# Mutating a minibinder against a bacterial DUF427 protein

The target was a bacterial DUF427 domain-containing protein, possibly one domain of a longer chain. Its binding site combined a short strand available for backbone pairing with loops rich in aromatic and charged residues.

Target sequence: MAPHGHRSPESVWDYPRPPATEPDERLVVVEWAGTRIAETTRALRVLETSHPPVFYLPPDDVRTDLLRPTTERSWCEWKGPAVYWDLAAGTDVSPSAAWSYPEPVPAYAPLAGYVAFYPTRVDRCTVDGEPVTAQAGDFYGGWITAEIRGPFKGGPGTRGW

Starting binder, 92 residues: PLEFSDGNFADVNLLSKNGEHPIILDVYNSKNRFLYEAWVPFREMVNENGKIVFRIDLEKLRERDEKGYEIVLKYFEDMKKWFEKRGVILKL

Here is the predicted structure of the unmutated complex.
């Protein structure tokens, strides 16, 4: 068992419904295709019961020049409609690697234009240097670090479509 | 949330990916404990009056997920009302 982390444990079952949005000032880094495609201390962390947190990164701190629009869409009853992005650099492509809420409902207005990444569709995500483990499944993109306690959605019983 | 008459409730997400269009129901009991996640296939169409219709593919759902099938049958009337308030006619 790894040593205990510095941060207090967080059970995802104590997270609120509706989801809460909070600033997170830790250093978030996303790496893909040999480069840092995002680096920020100004992330917004969304907390929703049953899920690891999702980190939403301000577009000014993301290599948005590498994002390509897709036709994929989702709709969340809390946040509203989402759009999905491919990552592309030269011949390297990661399909549907990220999503954004360009016009979130008013309660989630701070997320407008922020970019969230699936950890499984980039090379590495870190929070203050700690590697992130991906939430299981193909739809949810939660970021698991040592202090985050499950069980999490996305395990057995969730099916890819 | 989509509130059910028995006190359970669901969060609702829609996905459009690779030509597939599931309604994702995350069902909880009244004490906020997760019970089940159902991925409900449907087809989107527009009726003669220009209204958006979601027709659930019950046969496909039953083949893939018998518990999801039972959930949809149990809660269909609550689901129908929830979608109707959002301008969508839900049909089996």
């Amino acid at each position: 068992m790894a040593p205990h982390g510095h941060r207090s444990p967080e059970s995802v079952w104590d997270y609120p419904r509706p989801p809460a949005t909070e600033p997170d000032e830790r250093l978030v880094v996303v790496e893909w295709a040999g480069t840092r495609i995002a680096e920020t201390t100004r992330a917004l962390r969304v907390l929703e019961t049953s899920h690891p947190p999702v980190f939403y990164l301000p577009p000014d701190d993301v290599r948005t020049d590498l994002l390509r629009p897709t036709t994929e869409r989702s709709w969340c009853e809390w946040k509203g409609p989402a759009v999905y992005w491919d990552l592309a650099a030269g011949t390297d492509v990661s399909p549907s690697a990220a999503w954004s809420y360009p016009e979130p409902v008013p309660a989630y207005a701070p997320l407008a234009g922020y970019v969230a990444f699936y950890p499984t569709r980039v090379d590495r995500c870190t929070v203050d240097g700690e590697p992130v483990t991906a939430q299981a499944g193909d739809f949810y993109g939660g970021w698991i670090t040592a202090e985050i306690r499950g069980p999490f959605k996305g395990g057995p019983g969730t099916r890819g479509w | 949330p989509l509130e059910f008459s028995d006190g359970n409730f669901a969060d609702v997400n829609l996905l459009s990916k690779n030509g597939e269009h599931p309604i994702i129901l995350d069902v909880y009991n009244s004490k906020n404990r997760f019970l089940y996640e159902a991925w409900v296939p449907f087809r989107e169409m527009v009726n003669e009056n220009g209204k958006i219709v979601f027709r659930i593919d019950l046969e496909k759902l039953r083949e893939r997920d018998e518990k999801g099938y039972e959930i949809v049958l149990k809660y269909f009337e609550d689901m129908k009302k929830w979608f109707e308030k959002r301008g969508v006619i839900l049909k089996l």

All structures and outcomes here were model predictions, and experiments might show different effects on binding.

The binder's second strand paired with the target's backbone at R73, W75 and E77. Its third and fourth strands met target F139, Y140, K153 and W161.

## Round 1: L15D/Y28W

L15D/Y28W ranked worse than the starting design. Binder L15 had rested against target F139, while Y28 hydrogen-bonded to target R17, S50 and K153. The variant could not be placed reliably. Either a charge beside F139 or the bulkier ring could have been responsible.

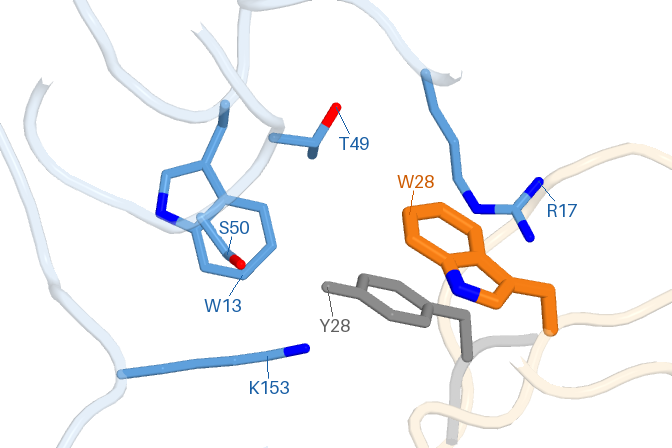
Y28W near target R17, S50 and K153, with the old side chain gray, the new one orange and target residues blue. In every panel, a dashed line is a polar contact in that particular model; the description keeps to bonds found in a majority of the models.

## Round 2: P1W/N13H/E20T/D26Y

P1W/N13H/E20T/D26Y underperformed the start in silico, and its binding mode was uncertain. Binder P1 and E20 had touched target W78 and W161, respectively, while N13 only grazed the site. D26Y removed a salt bridge to target K153, a plausible cost that was not isolated.

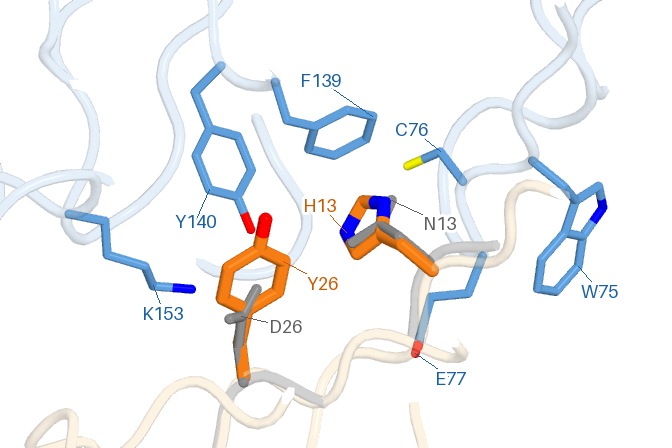
D26Y and N13H laid onto the earlier pose, near target W75, E77, Y140 and K153.

## Round 3: P1W/F34Y/P41I/D65V

With P1W/F34Y/P41I/D65V, the design ranked lower than the start. All four positions had contacted the target: P1 at W78, F34 at W13 and K153, P41 at W161, and D65 through a salt bridge to R159. No dependable complex emerged to show which change mattered.

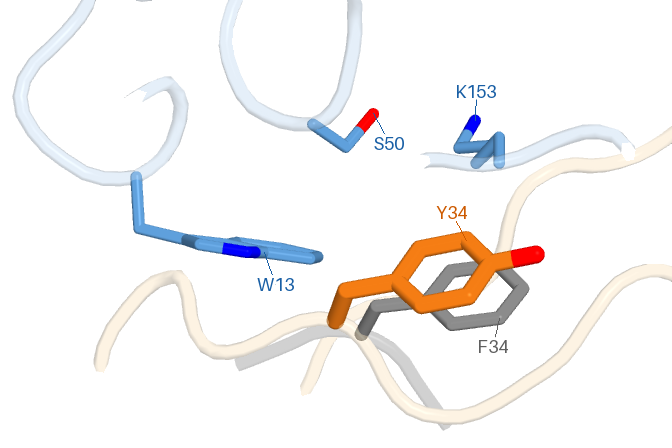
F34Y laid onto the earlier pose, beside target W13, S50 and K153.

## Round 4: V12D

V12D ranked worse than the start and left the binder's placement unclear. Binder V12 had hydrogen-bonded through its backbone to target E77. Aspartate forms strands poorly and may have disturbed that pairing.

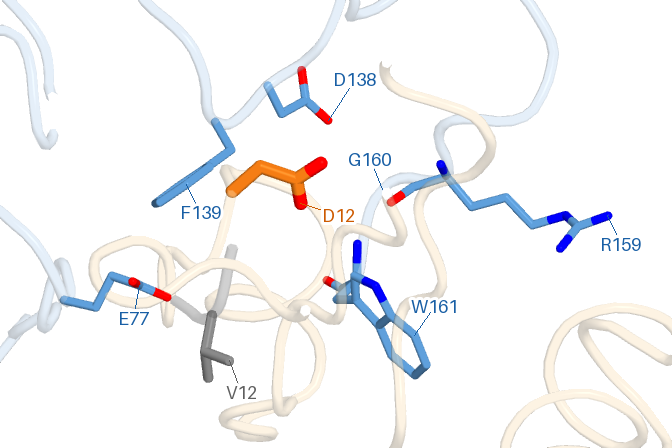
V12D laid onto the earlier pose, with target E77, F139 and W161.

## Round 5: V12A

V12A also ranked lower than the start, again without a trustworthy placement. Alanine is neutral, so repulsion from target E77 could not explain both results. More likely, the branched, hydrophobic valine held the binder's strand in shape for pairing.

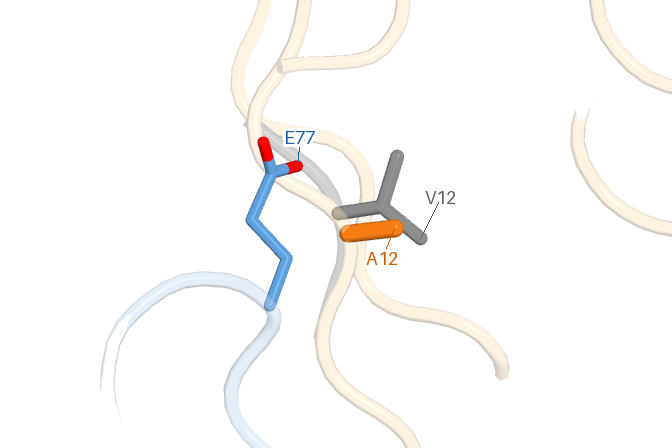
V12A beside target E77.

## Round 6: N13D

N13D ranked about level with the start and was not kept. The binder's asparagine had brushed target W75, C76 and E77, and aspartate did the same while also grazing F139. Such light contact apparently tolerated a charge in this design.

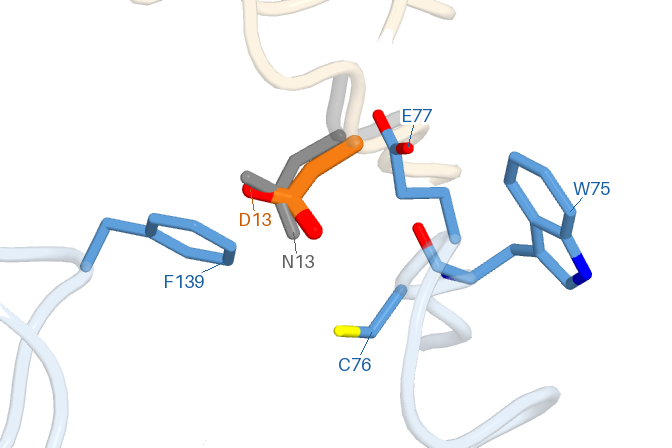
N13D near target W75, C76, E77 and F139.

## Round 7: W39E

W39E underperformed the start in silico. Binder W39, on the fourth strand, had lain against target F139, T158 and W161, and the variant found no convincing fit. A charged glutamate was probably a poor substitute for a broad ring on this largely aromatic patch.

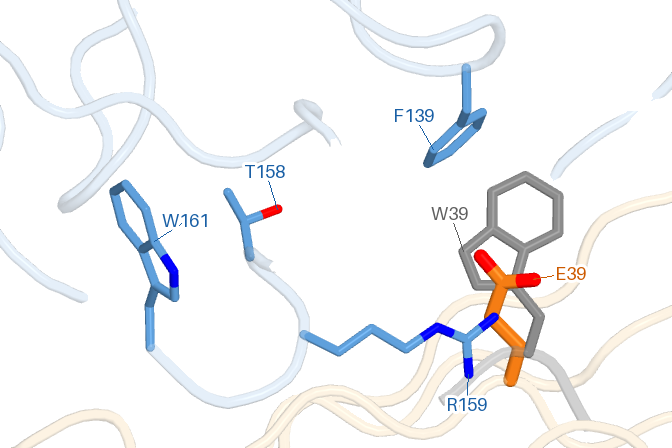
W39E with target F139, T158 and W161.

## Round 8: P1F/L14F/E20A/F34R

P1F/L14F/E20A/F34R ranked worse than the start. Binder L14 had met target W75 through both backbone pairing and packing, while P1, E20 and F34 each touched another target tryptophan. The new complex was too uncertain to explain the loss.

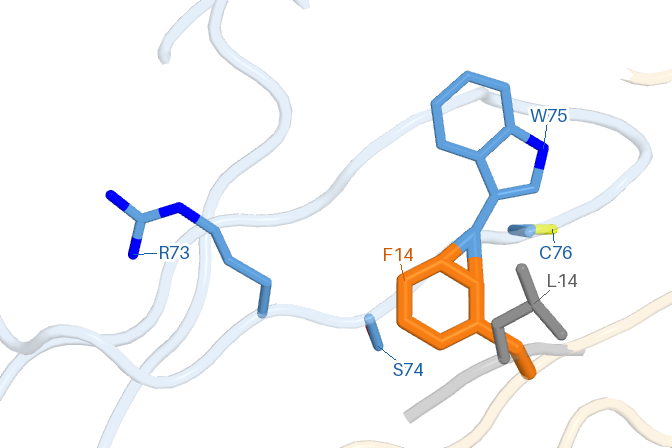
L14F beside target R73, S74, W75 and C76.

## Round 9: E20P/Y28M/N32H/W39E

E20P/Y28M/N32H/W39E ranked lower than the start and could not be positioned with confidence. It altered binder E20 beside target W161 and binder N32 near target R17, and removed the hydrogen-bonding hydroxyl of Y28. W39E had already hurt alone, so the other mutations could not be judged.

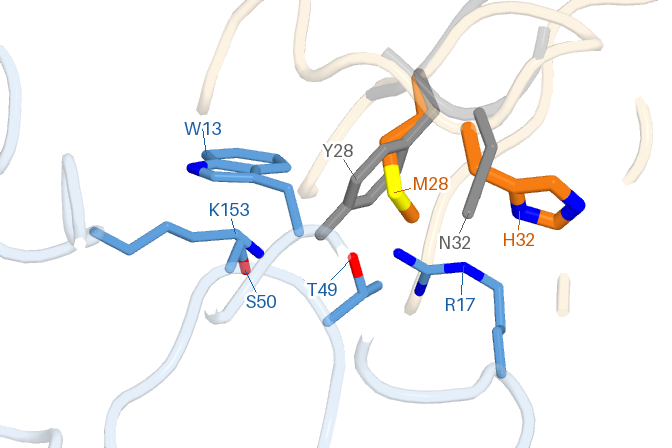
Y28M and N32H laid onto the earlier pose, near target R17, S50 and K153.

## Round 10: R64N

R64N left the ranking essentially unchanged, and the start remained the best design so far. Binder R64, in the first helix, had only skimmed target W161, and asparagine made no lasting contact. A new salt bridge from binder E37 to target K153 and packing of binder W39 against target R159 brought no net gain.

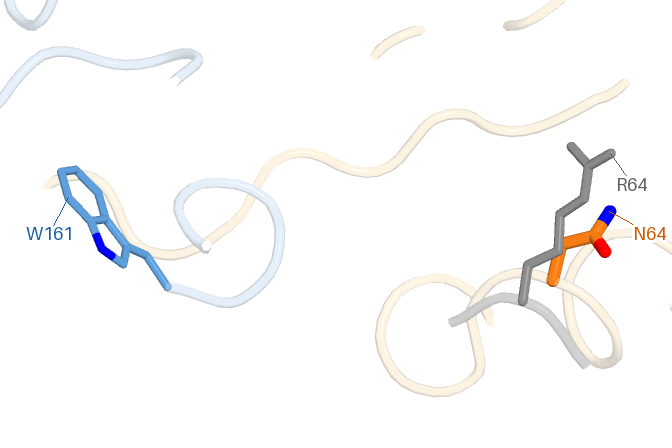
R64N near target W161.

## Round 11: D11E

D11E ranked far better than the start and became the best design so far. On the binder's second strand, D11 had formed a salt bridge to target R17 and a hydrogen bond to W78, but sat near the target acids E48 and E77. Glutamate kept both bonds, packed against R17 instead of W78, and was no longer close to E77, though E48 remained nearby. The extra methylene probably let the charge reach its partner with less repulsion.

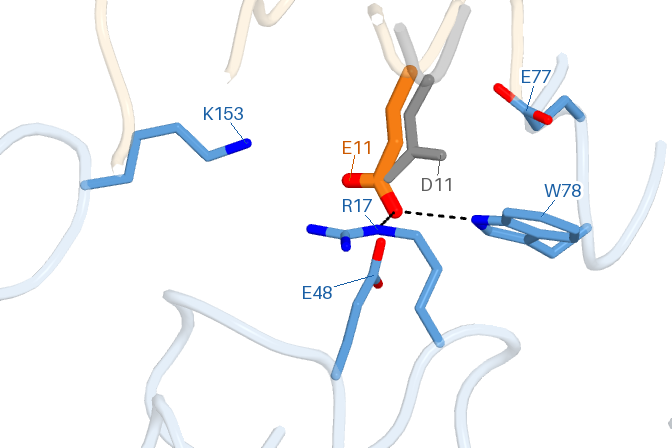
D11E among target R17, E48, E77 and W78.

## Round 12: F9E/N18Y/I24Y/K67A

Added to the D11E design, F9E/N18Y/I24Y/K67A ranked far worse, with no reliable binding mode. Binder F9 had leaned on target R17 and binder I24 on target F139, whereas N18 and K67 were peripheral. That made the two strand mutations the likelier causes, though neither was tested alone.

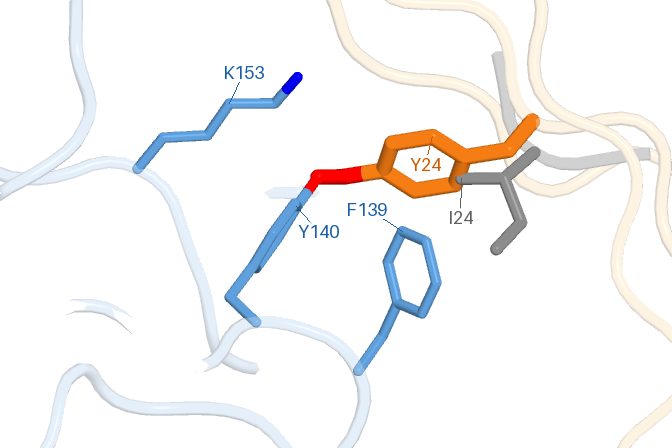
I24Y near target F139, Y140 and K153.

## Round 13: Y28F/K67E

Y28F/K67E outperformed the D11E design in silico, and both mutations were carried forward. By then, binder Y28 lay against target W13 and hydrogen-bonded to S50. Phenylalanine gave up that bond and only brushed W13 and R17. Binder position 67 lost its faint contact with target G160, and binder S16 stopped packing against target R73. These losses did not explain the gain, but the hydroxyl was evidently dispensable here.

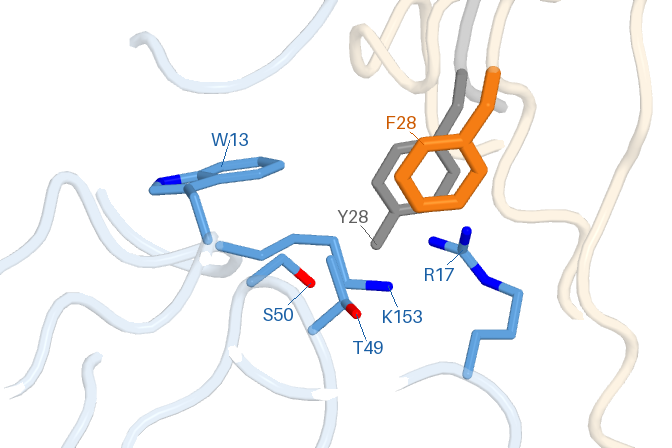
Y28F with target W13, R17 and S50.

## Round 14: F34V

F34V ranked far lower than the best design so far. Binder F34, in a loop, had covered target K153 and T158, whereas valine met W13 and W161. Binder F28, Y36 and E37 gained contacts without rescuing the design, which suggested that the large ring beside K153 was hard to replace.

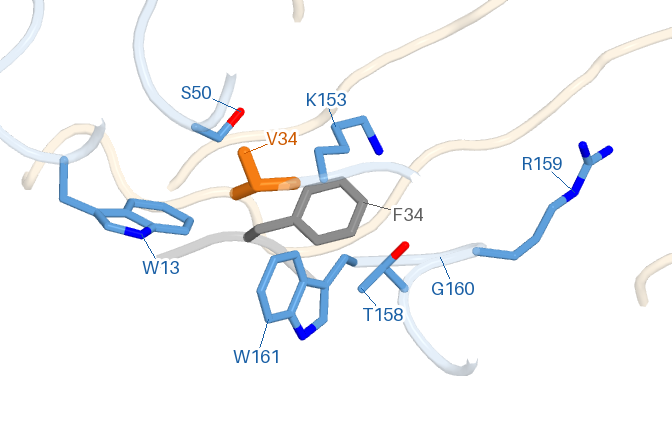
F34V among target W13, K153, T158 and W161.

## Round 15: N13D/S16V

N13D/S16V underperformed the best design so far by a wide margin in silico. Binder N13 now rested against target F139, a contact that aspartate lost. Binder V16 kept the backbone bond to target R73 and added packing there. Since N13D had been neutral earlier, the cause could have been S16V, the altered setting of position 13, or both.

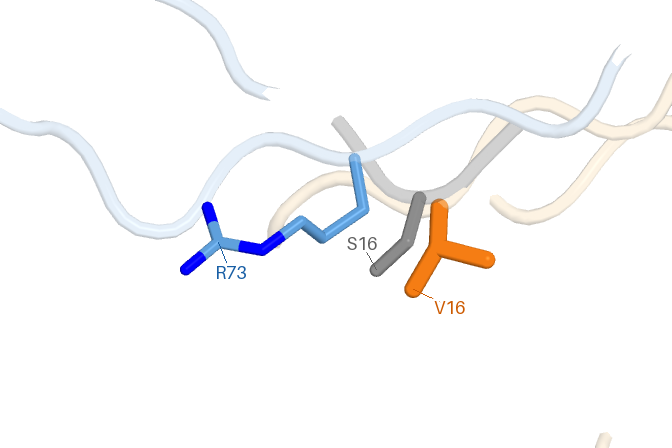
S16V beside target R73.

## Round 16: P22Y/R33E/E84K/R86Y

P22Y/R33E/E84K/R86Y ranked far higher than the best design so far and was kept. In the binder's second helix, Y86 settled against target W75, where R86 had made no lasting contact. Binder positions 22 and 84 had no stable target contact before or after, R33E removed a hydrogen bond to the backbone of target W161, and binder E37 gained packing against that tryptophan. The new aromatic contact was a plausible contributor, but no mutation could be credited alone.

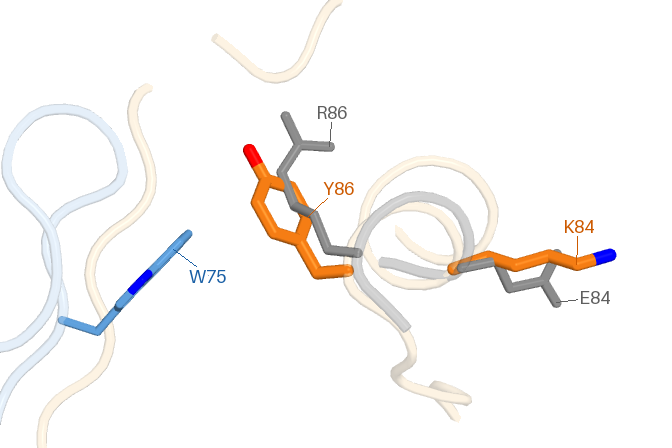
R86Y and E84K with target W75.

## The final design: D11E/P22Y/Y28F/R33E/K67E/E84K/R86Y

The round 16 design was the best overall. It ranked far better than the start, and its interface was predicted with confidence.

Final sequence: PLEFSDGNFAEVNLLSKNGEHYIILDVFNSKNEFLYEAWVPFREMVNENGKIVFRIDLEKLRERDEEGYEIVLKYFEDMKKWFKKYGVILKL

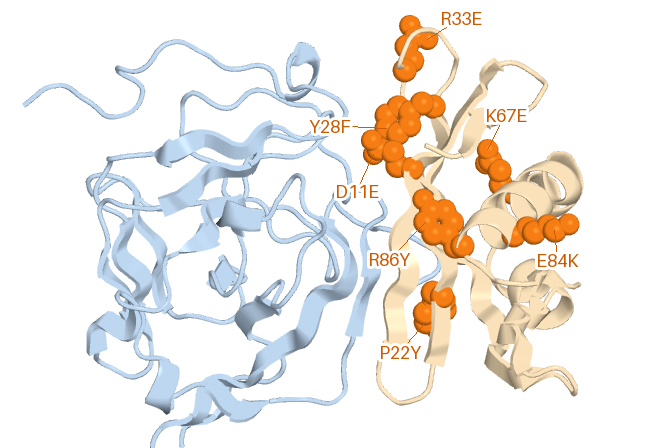
The final complex, with the target pale blue, the binder pale orange and side chains that differ from the start as orange spheres.

## What this target wants from a binder

The predictions favored a binder strand whose V12, L14 and S16 paired with the backbone of target E77, W75 and R73. Position 12 did better with valine than with alanine or aspartate. At position 11, the longer acid, glutamate, suited target R17 and gave the only gain traced to a single mutation.

Around that strand, the favored design used large nonpolar side chains: binder L15, I24 and W39 against target F139, binder F9 against target R17, F28 against target W13, F34 against target K153, and W82 and Y86 against target W75. Binder D26 and E37 supplied hydrogen bonds to target Y140.

Besides the two replacements of V12, the clearest changes to avoid were an acid in place of W39 and a small side chain in place of F34. Acids at binder positions 9 and 15 were also suspect, although they were tried only alongside other mutations.